The target is a DUF5615 domain-containing protein from Armatimonadota, and the sequence used here may be a single domain of it.

Target sequence: MRVLLDNNIDHRFGRLLTGHEVVHARHLGWAELYNGDRFGAAEKAGFVVLITGDKNMRYQQNLKGRTISIITLNALFADLRGISPLVPQVLAALADLPVGAFVTITPTGEN

Its binding site combines helix and loop. One side includes Arg15, Leu16, Thr18 and Gly19, and the other runs from Leu80 to Ala92, mixing nonpolar side chains with a few polar ones. The binder is an 88-residue minibinder that faces this surface with its first two helices.

Starting binder: MTREEALQAAQEIYQRYQDIQVRMAEVYQRLDPEQRARFSAQFGEFAIAMLEAMDEFADEDDPSALVRFEKLLEELEKLAAEFEEYLQ

All structures and binding outcomes here are computed predictions, and none comes from an experiment. Each trial makes substitutions in the baseline, the best design so far, and is compared with it.

## Trial 1: Met54Gln

Met54, on the binder's second helix, only grazes the target's Arg15. With glutamine there, predicted binding is essentially unchanged, and the baseline stays. Gln54 forms a hydrogen bond to Arg15, but an exposed polar pair may gain little over bonding with water.

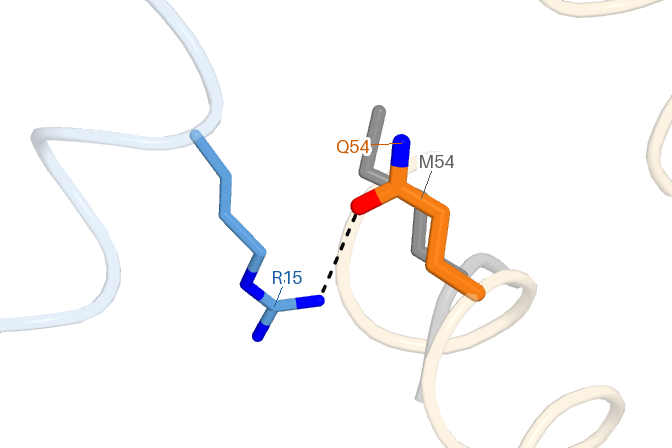
Met54Gln beside the target's Arg15, with the old side chain gray, the new one orange and target residues blue. Each close-up shows one of several predicted models, with close polar atoms joined by dashes; the text goes by what most predictions agree on, which may be fewer bonds.

## Trial 2: Leu51Tyr

Leu51, also on the second helix, rests against the target's Arg15, Leu16 and Leu80. The tyrosine variant is a poorer predicted binder, with no reliable placement on the target. A long, rigid ring with a polar tip probably fits this largely nonpolar spot less well than leucine.

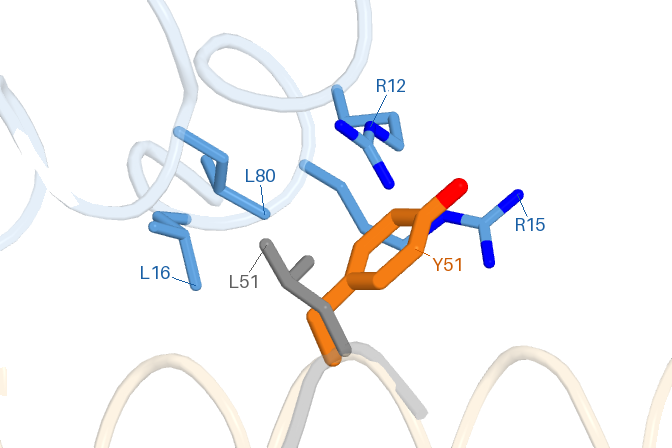
Leu51Tyr with the target's Arg12, Arg15, Leu16 and Leu80.

## Trial 3: Tyr28His

On the binder's first helix, Tyr28 lies against the target's Pro88 and Gln89 and hydrogen bonds to the latter. Histidine is predicted to be tolerated, without displacing the baseline. It covers the same residues but lacks the hydrogen bond, while the binder's Met54 settles against Arg15. Ring packing may matter more here than the bond.

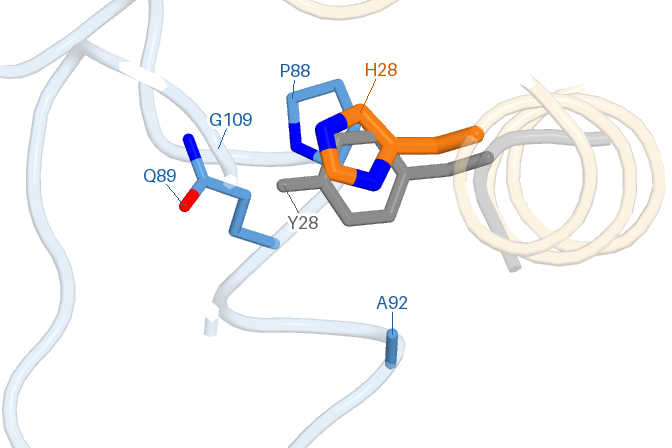
Tyr28His with the target's Pro88, Gln89, Ala92 and Gly109.

## Trial 4: Tyr28Phe and Arg36Gln

The binder's Tyr28 loses the hydroxyl from its ring, which sits on Pro88 and Gln89, and Arg36, on the second helix with no lasting target contact, becomes glutamine. The pair is predicted to boost binding and becomes the baseline.

Phe28 keeps the packing without the hydrogen bond. Gln36 meets the target's Thr108, and the binder's Tyr14 now touches Thr18. Either substitution, or both, could account for the gain.

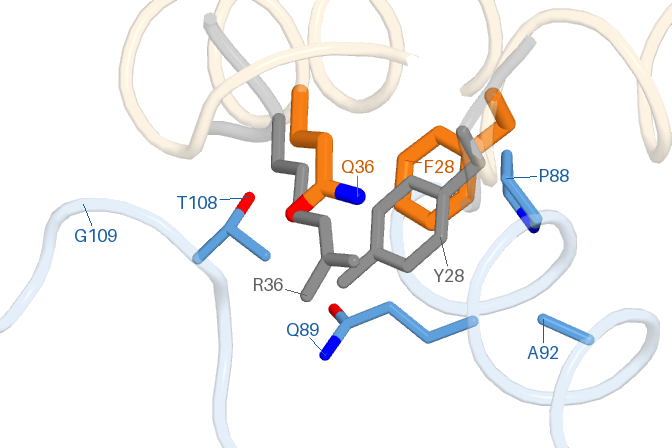
Tyr28Phe and Arg36Gln with the target's Pro88, Gln89, Ala92, Thr108 and Gly109.

## Trial 5: Phe39Tyr

Phe39, on the binder's second helix, leans on the target's Pro88. With tyrosine, the design is predicted to bind more weakly. The ring still reaches Pro88, though the binder's Tyr14 loses touch with Thr18. The added hydroxyl may be awkward to accommodate, but the contacts give no clear cause.

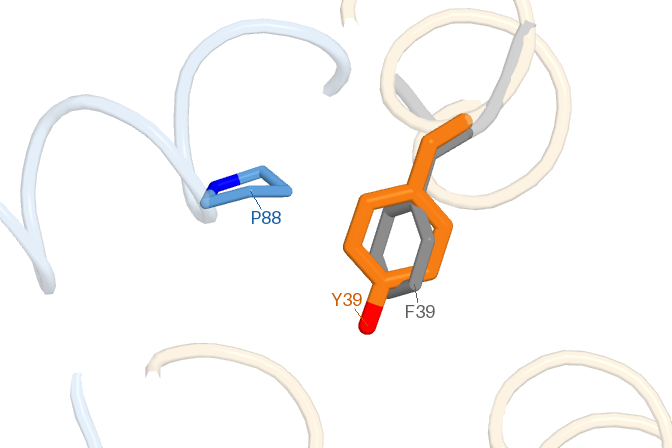
Phe39Tyr next to the target's Pro88.

## Trial 6: Gln36Tyr and Ile48Ser

The binder's Gln36 touches Thr108, while Ile48, further along the same helix, lies against the target's Leu80 and Arg81. Together these substitutions are predicted to be severely damaging, and no dependable bound structure emerges. Serine may give up nonpolar packing and tyrosine may crowd the region around Thr108, but their effects cannot be separated.

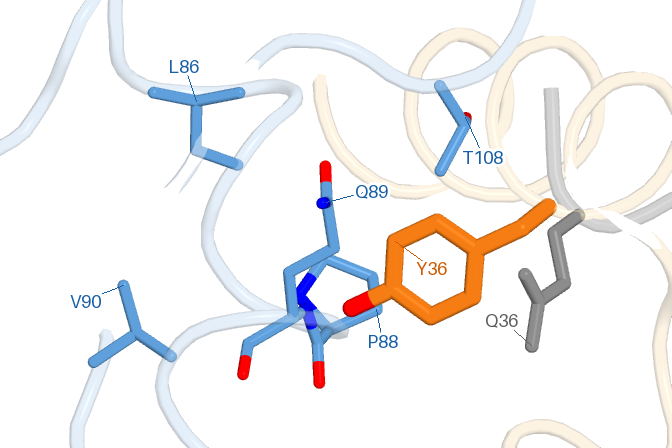
Gln36Tyr, laid onto the baseline's pose, with the target's Leu86, Pro88, Gln89, Val90 and Thr108.

## Trial 7: Gln21Leu and Gly44Asn

Gln21, on the binder's first helix, hydrogen bonds to the target's Leu16 backbone and to Thr18, including its backbone, and packs against Thr18 and Leu91. Gly44, on the second helix, just brushes Ser84 and Pro85.

This variant is a much poorer predicted binder, and its position on the target is uncertain. Leucine's side chain cannot form hydrogen bonds, and asparagine adds bulk where there may be little room. Either could be responsible.

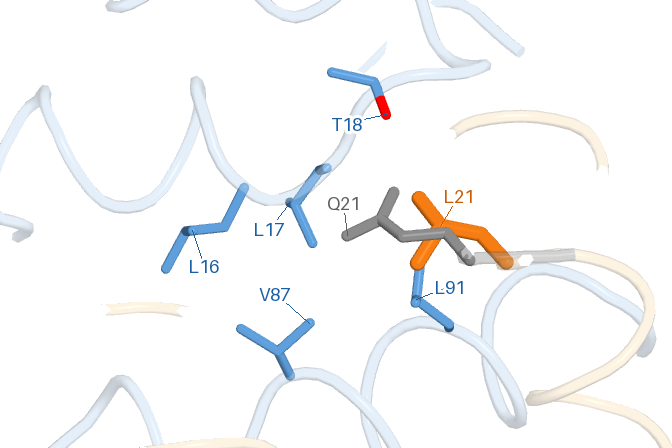
Gln21Leu with the target's Leu16, Leu17, Thr18, Val87 and Leu91.

## Trial 8: Phe28Ala and Gly44Asn

Alanine replaces the binder's Phe28, which covers Pro88 and Gln89, and asparagine again replaces Gly44 beside Ser84 and Pro85. The combination is predicted to diminish binding sharply, leaving no convincing pose. Losing the ring plausibly removes useful packing. However, this trial and the previous one share Gly44Asn, which could explain much of both losses.

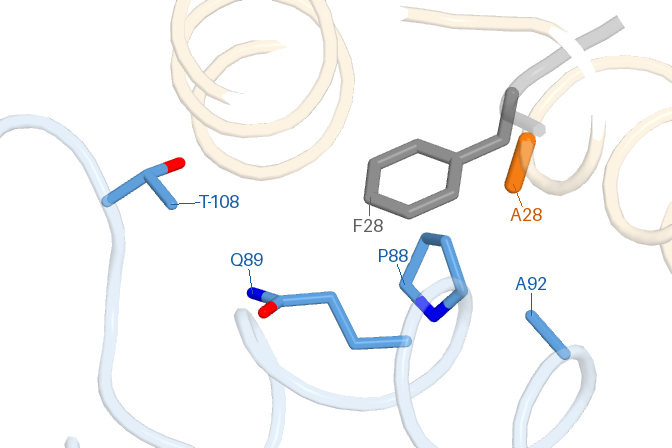
Phe28Ala with the target's Pro88, Gln89, Ala92 and Thr108.

## Trial 9: Ser40Trp

Ser40, on the binder's second helix, sits against the target's Pro85 and hydrogen bonds to its backbone. The tryptophan variant is predicted to bind far more weakly and cannot be placed with confidence. A serine bonded to the backbone lies very near the target, so the largest side chain probably clashes, besides removing the hydroxyl.

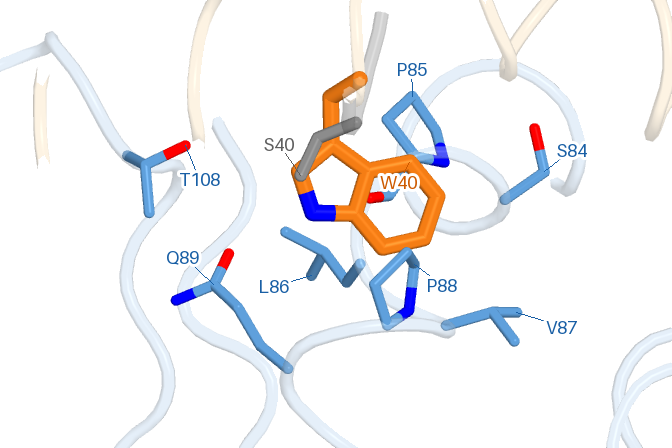
Ser40Trp, laid onto the baseline's pose, with the target's Ser84 through Gln89 and Thr108.

## Trial 10: Gln21Leu and Gly44Gln

Leucine again replaces the binder's Gln21, the hydrogen-bonding partner of Leu16 and Thr18, while Gly44, near Ser84 and Pro85, now becomes glutamine. This pairing is predicted to be damaging, though less so than that of trial 7.

Again there is no trustworthy pose. The two variants differ only at position 44, where the more flexible glutamine may escape crowding better than asparagine. The cost of Leu21 alone remains unknown.

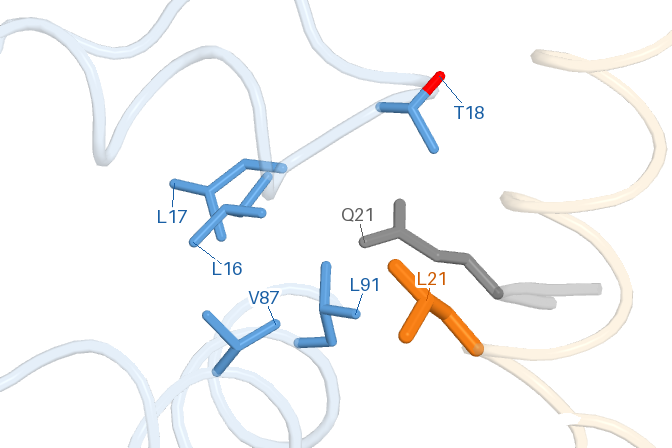
Gln21Leu shown with the target's Leu16, Leu17, Thr18, Val87 and Leu91.

## Trial 11: Ile48Tyr and Met54Lys

The binder's Ile48 contacts Leu80 and Arg81, and Met54 skims Arg15. The double substitution yields a far poorer predicted binder with no well-defined placement. Tyrosine may be too large for the isoleucine's space, and lysine brings a positive charge near the target's arginine. Neither explanation is tested separately.

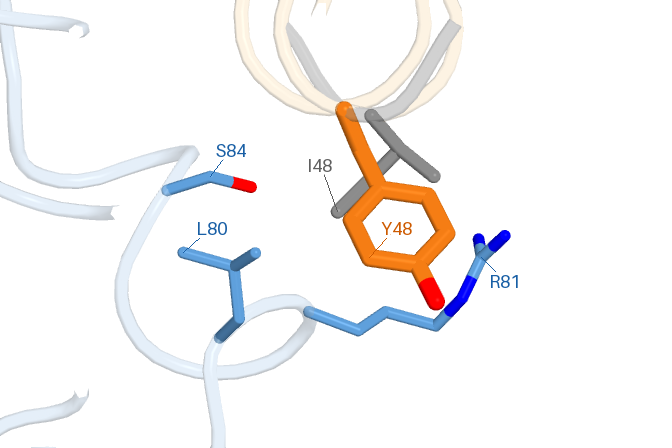
Ile48Tyr with the target's Leu80, Arg81 and Ser84.

## Trial 12: Phe28Leu

The ring of the binder's Phe28 rests on the target's Pro88 and Gln89. Exchanging it for leucine is predicted to diminish binding. Leu28 touches both residues, but the binder's Gln21 loses its hydrogen bond to the Thr18 backbone. Since tyrosine, histidine and phenylalanine all serve here, a flat ring seems to matter more than hydrophobicity alone, as often happens against proline.

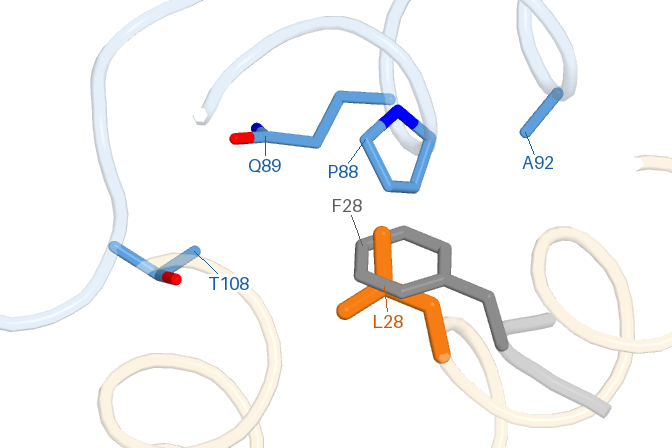
Phe28Leu with the target's Pro88, Gln89, Ala92 and Thr108.

## Trial 13: Tyr17Leu

Tyr17, on the binder's first helix, lies against the target's Thr18. Leucine leaves predicted binding about where it was, so the baseline is retained. Leu17 still meets Thr18, which suggests that this contact needs neither a ring nor a hydroxyl.

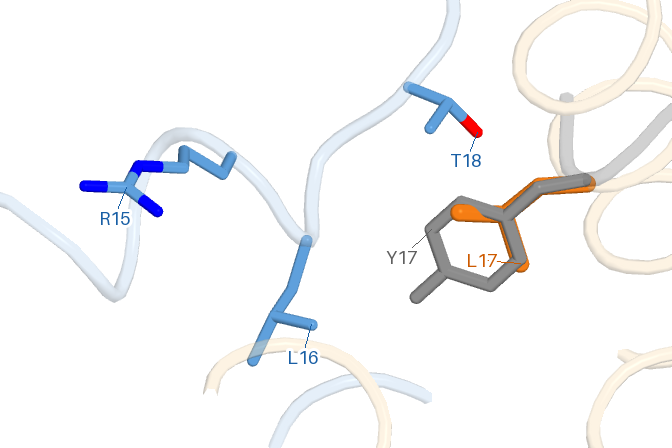
Tyr17Leu with the target's Arg15, Leu16 and Thr18.

## Trial 14: Phe39Val

Valine takes the place of the binder's Phe39, which contacts Pro88. The result is a poorer predicted binder. Val39 makes no consistent contact with the target, and a new hydrogen bond from the binder's Ser40 to Thr108 does not compensate. Valine is probably too short, and its branching near the backbone is also unfavorable in helices.

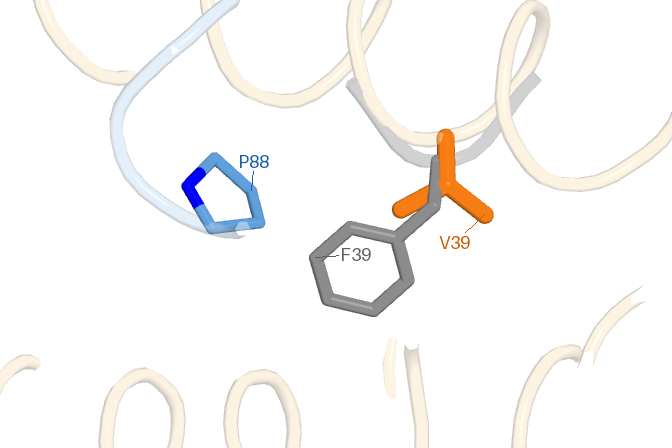
Phe39Val next to the target's Pro88.

## Trial 15: Tyr17Arg and Gln21Trp

The binder's Tyr17 touches Thr18, and Gln21, one turn away, bonds to Leu16 and Thr18 and reaches Leu91. The two substitutions are predicted to be tolerated, and the baseline stands.

Arg17 stays on Thr18 and adds a hydrogen bond to the target's Arg15 backbone. Trp21 keeps the bond to the Leu16 backbone and packs on Thr18 and Leu91, but no longer bonds to Thr18. Elsewhere, the binder's Tyr14 leaves Thr18 and its Ile48 leaves Leu80, so gains and losses may cancel. Unlike leucine, tryptophan has an NH to donate, which may explain why it is accepted.

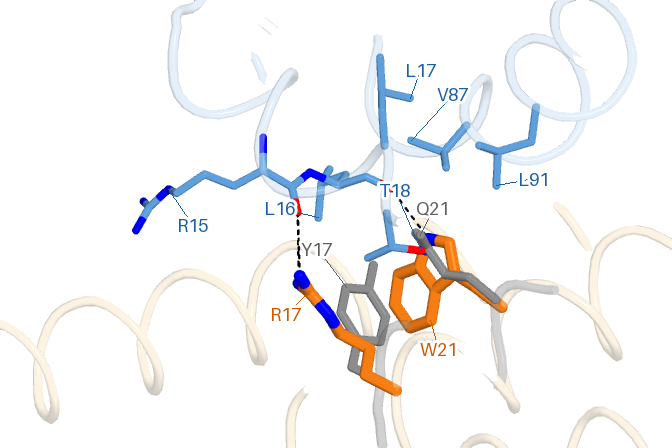
Tyr17Arg and Gln21Trp with the target's Arg15 through Thr18, Val87 and Leu91.

## Trial 16: Phe39Leu

The binder's Phe39, lying on Pro88, now becomes leucine. This substitution is predicted to be advantageous and is carried forward. Leu39 touches the same proline, so the contacts alone do not explain the gain. Taken with tyrosine and valine, the result suggests a preference for a medium-sized nonpolar side chain that reaches the target and sits well in a helix.

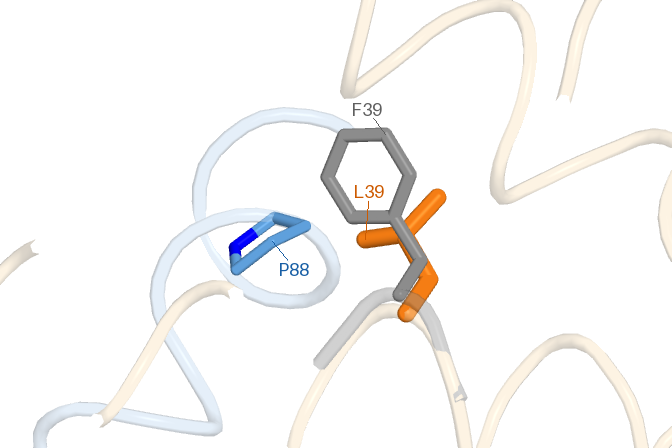
Phe39Leu next to the target's Pro88.

## Trial 17: Gln29Ala

In the baseline, Gln29 on the binder's first helix rests against the target's Ala92. Alanine makes no appreciable difference to predicted binding and is not adopted. Ala29 hardly reaches Ala92, and the binder's Leu39 loses its contact with Pro88. Position 29 thus appears to contribute little, and the value of Leu39 may not lie solely in touching the proline.

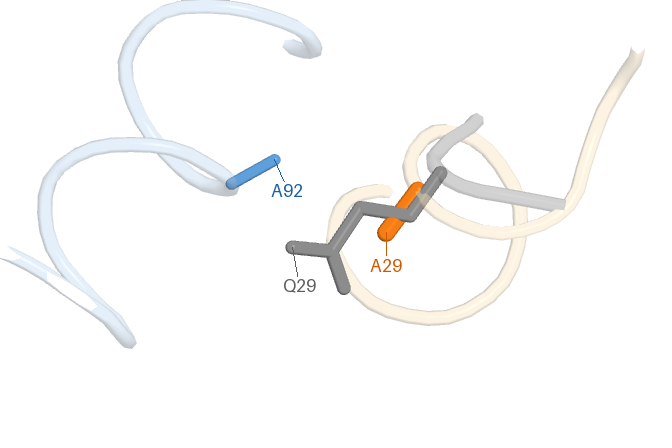
Gln29Ala beside the target's Ala92.

## Trial 18: Tyr17Phe

Removing the hydroxyl from the binder's Tyr17, which contacts Thr18, gives phenylalanine. The variant is predicted to bind more tightly and becomes the baseline. Phe17 packs against the target's Leu16 as well as Thr18, although the binder's Gln21 gives up its bond to the Thr18 backbone. A wholly nonpolar ring may settle onto Leu16 more readily than tyrosine, while offering more surface than leucine.

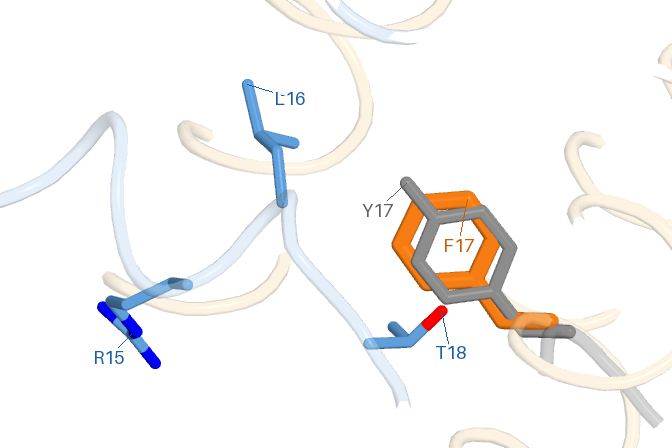
Tyr17Phe with the target's Arg15, Leu16 and Thr18.

## Trial 19: Gln21Asn and Met24Leu

The binder's Gln21 now hydrogen bonds to the Leu16 backbone and to Thr18, and touches Leu91. Met24, on the same helix, has no persistent target contact. Substituting both gives a better predicted binder, which becomes the baseline.

Asn21 preserves glutamine's contacts, Leu24 lightly touches Pro88, and the binder's Met54 no longer packs on Arg15. The shorter amide may lose less freedom on binding, or leucine may improve local packing, but neither substitution can be credited alone.

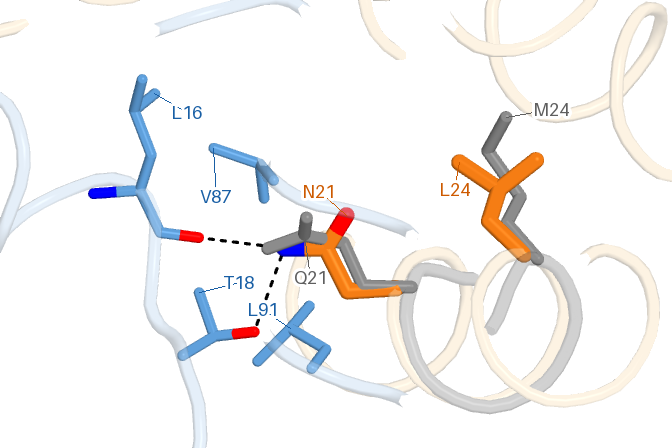
Gln21Asn and Met24Leu with the target's Leu16, Thr18, Val87 and Leu91.

## What the target favors

The best design overall comes from trial 19 and carries Tyr17Phe, Gln21Asn, Met24Leu, Tyr28Phe, Arg36Gln and Phe39Leu. It is predicted to bind far more tightly than the starting design, with a confidently modelled interface.

Final binder: MTREEALQAAQEIYQRFQDINVRLAEVFQRLDPEQQARLSAQFGEFAIAMLEAMDEFADEDDPSALVRFEKLLEELEKLAAEFEEYLQ

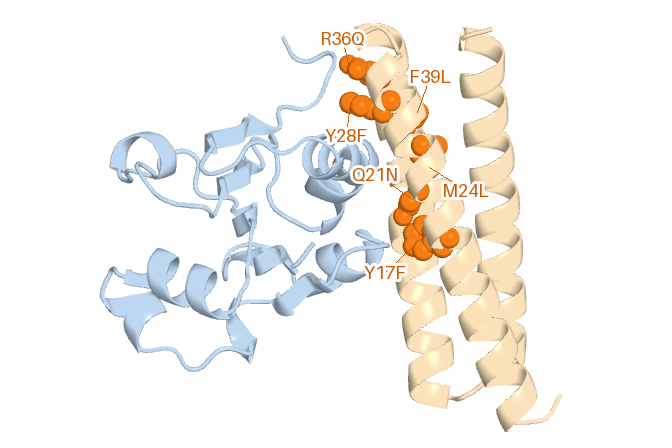
The final complex, with the target pale blue, the binder pale orange and side chains that differ from the start as orange spheres.

On the binder's first helix, the predictions favor phenylalanine at 17 against the target's Leu16 and Thr18, and a flat ring at 28 over Pro88 and Gln89. Position 21 appears to suit a hydrogen-bond donor for the Leu16 backbone, with asparagine, alongside Leu24, in the best design. Position 29 is more permissive.

On the second helix, they favor leucine at 39 by Pro88, a small residue such as serine at 40 against Pro85, and leucine at 51 among Arg15, Leu16 and Leu80. Keeping Gln36, Gly44 and Ile48 is prudent, though the evidence comes only from paired substitutions. The binder's Phe43 on Val87 and Pro88, Ala47 on Leu16, and Asp55 in a salt bridge with Arg15 also form part of the modelled interface, but are never varied.

The predictions argue against bulky rings at 40 and 51, tyrosine or valine at 39, and leucine at 28. Less certainly, they discourage a side chain at 44, a purely nonpolar one at 21, and serine or tyrosine at 48. Overall, they favor well-fitted nonpolar packing around a few polar anchors, with little reward for simply adding hydrogen bonds.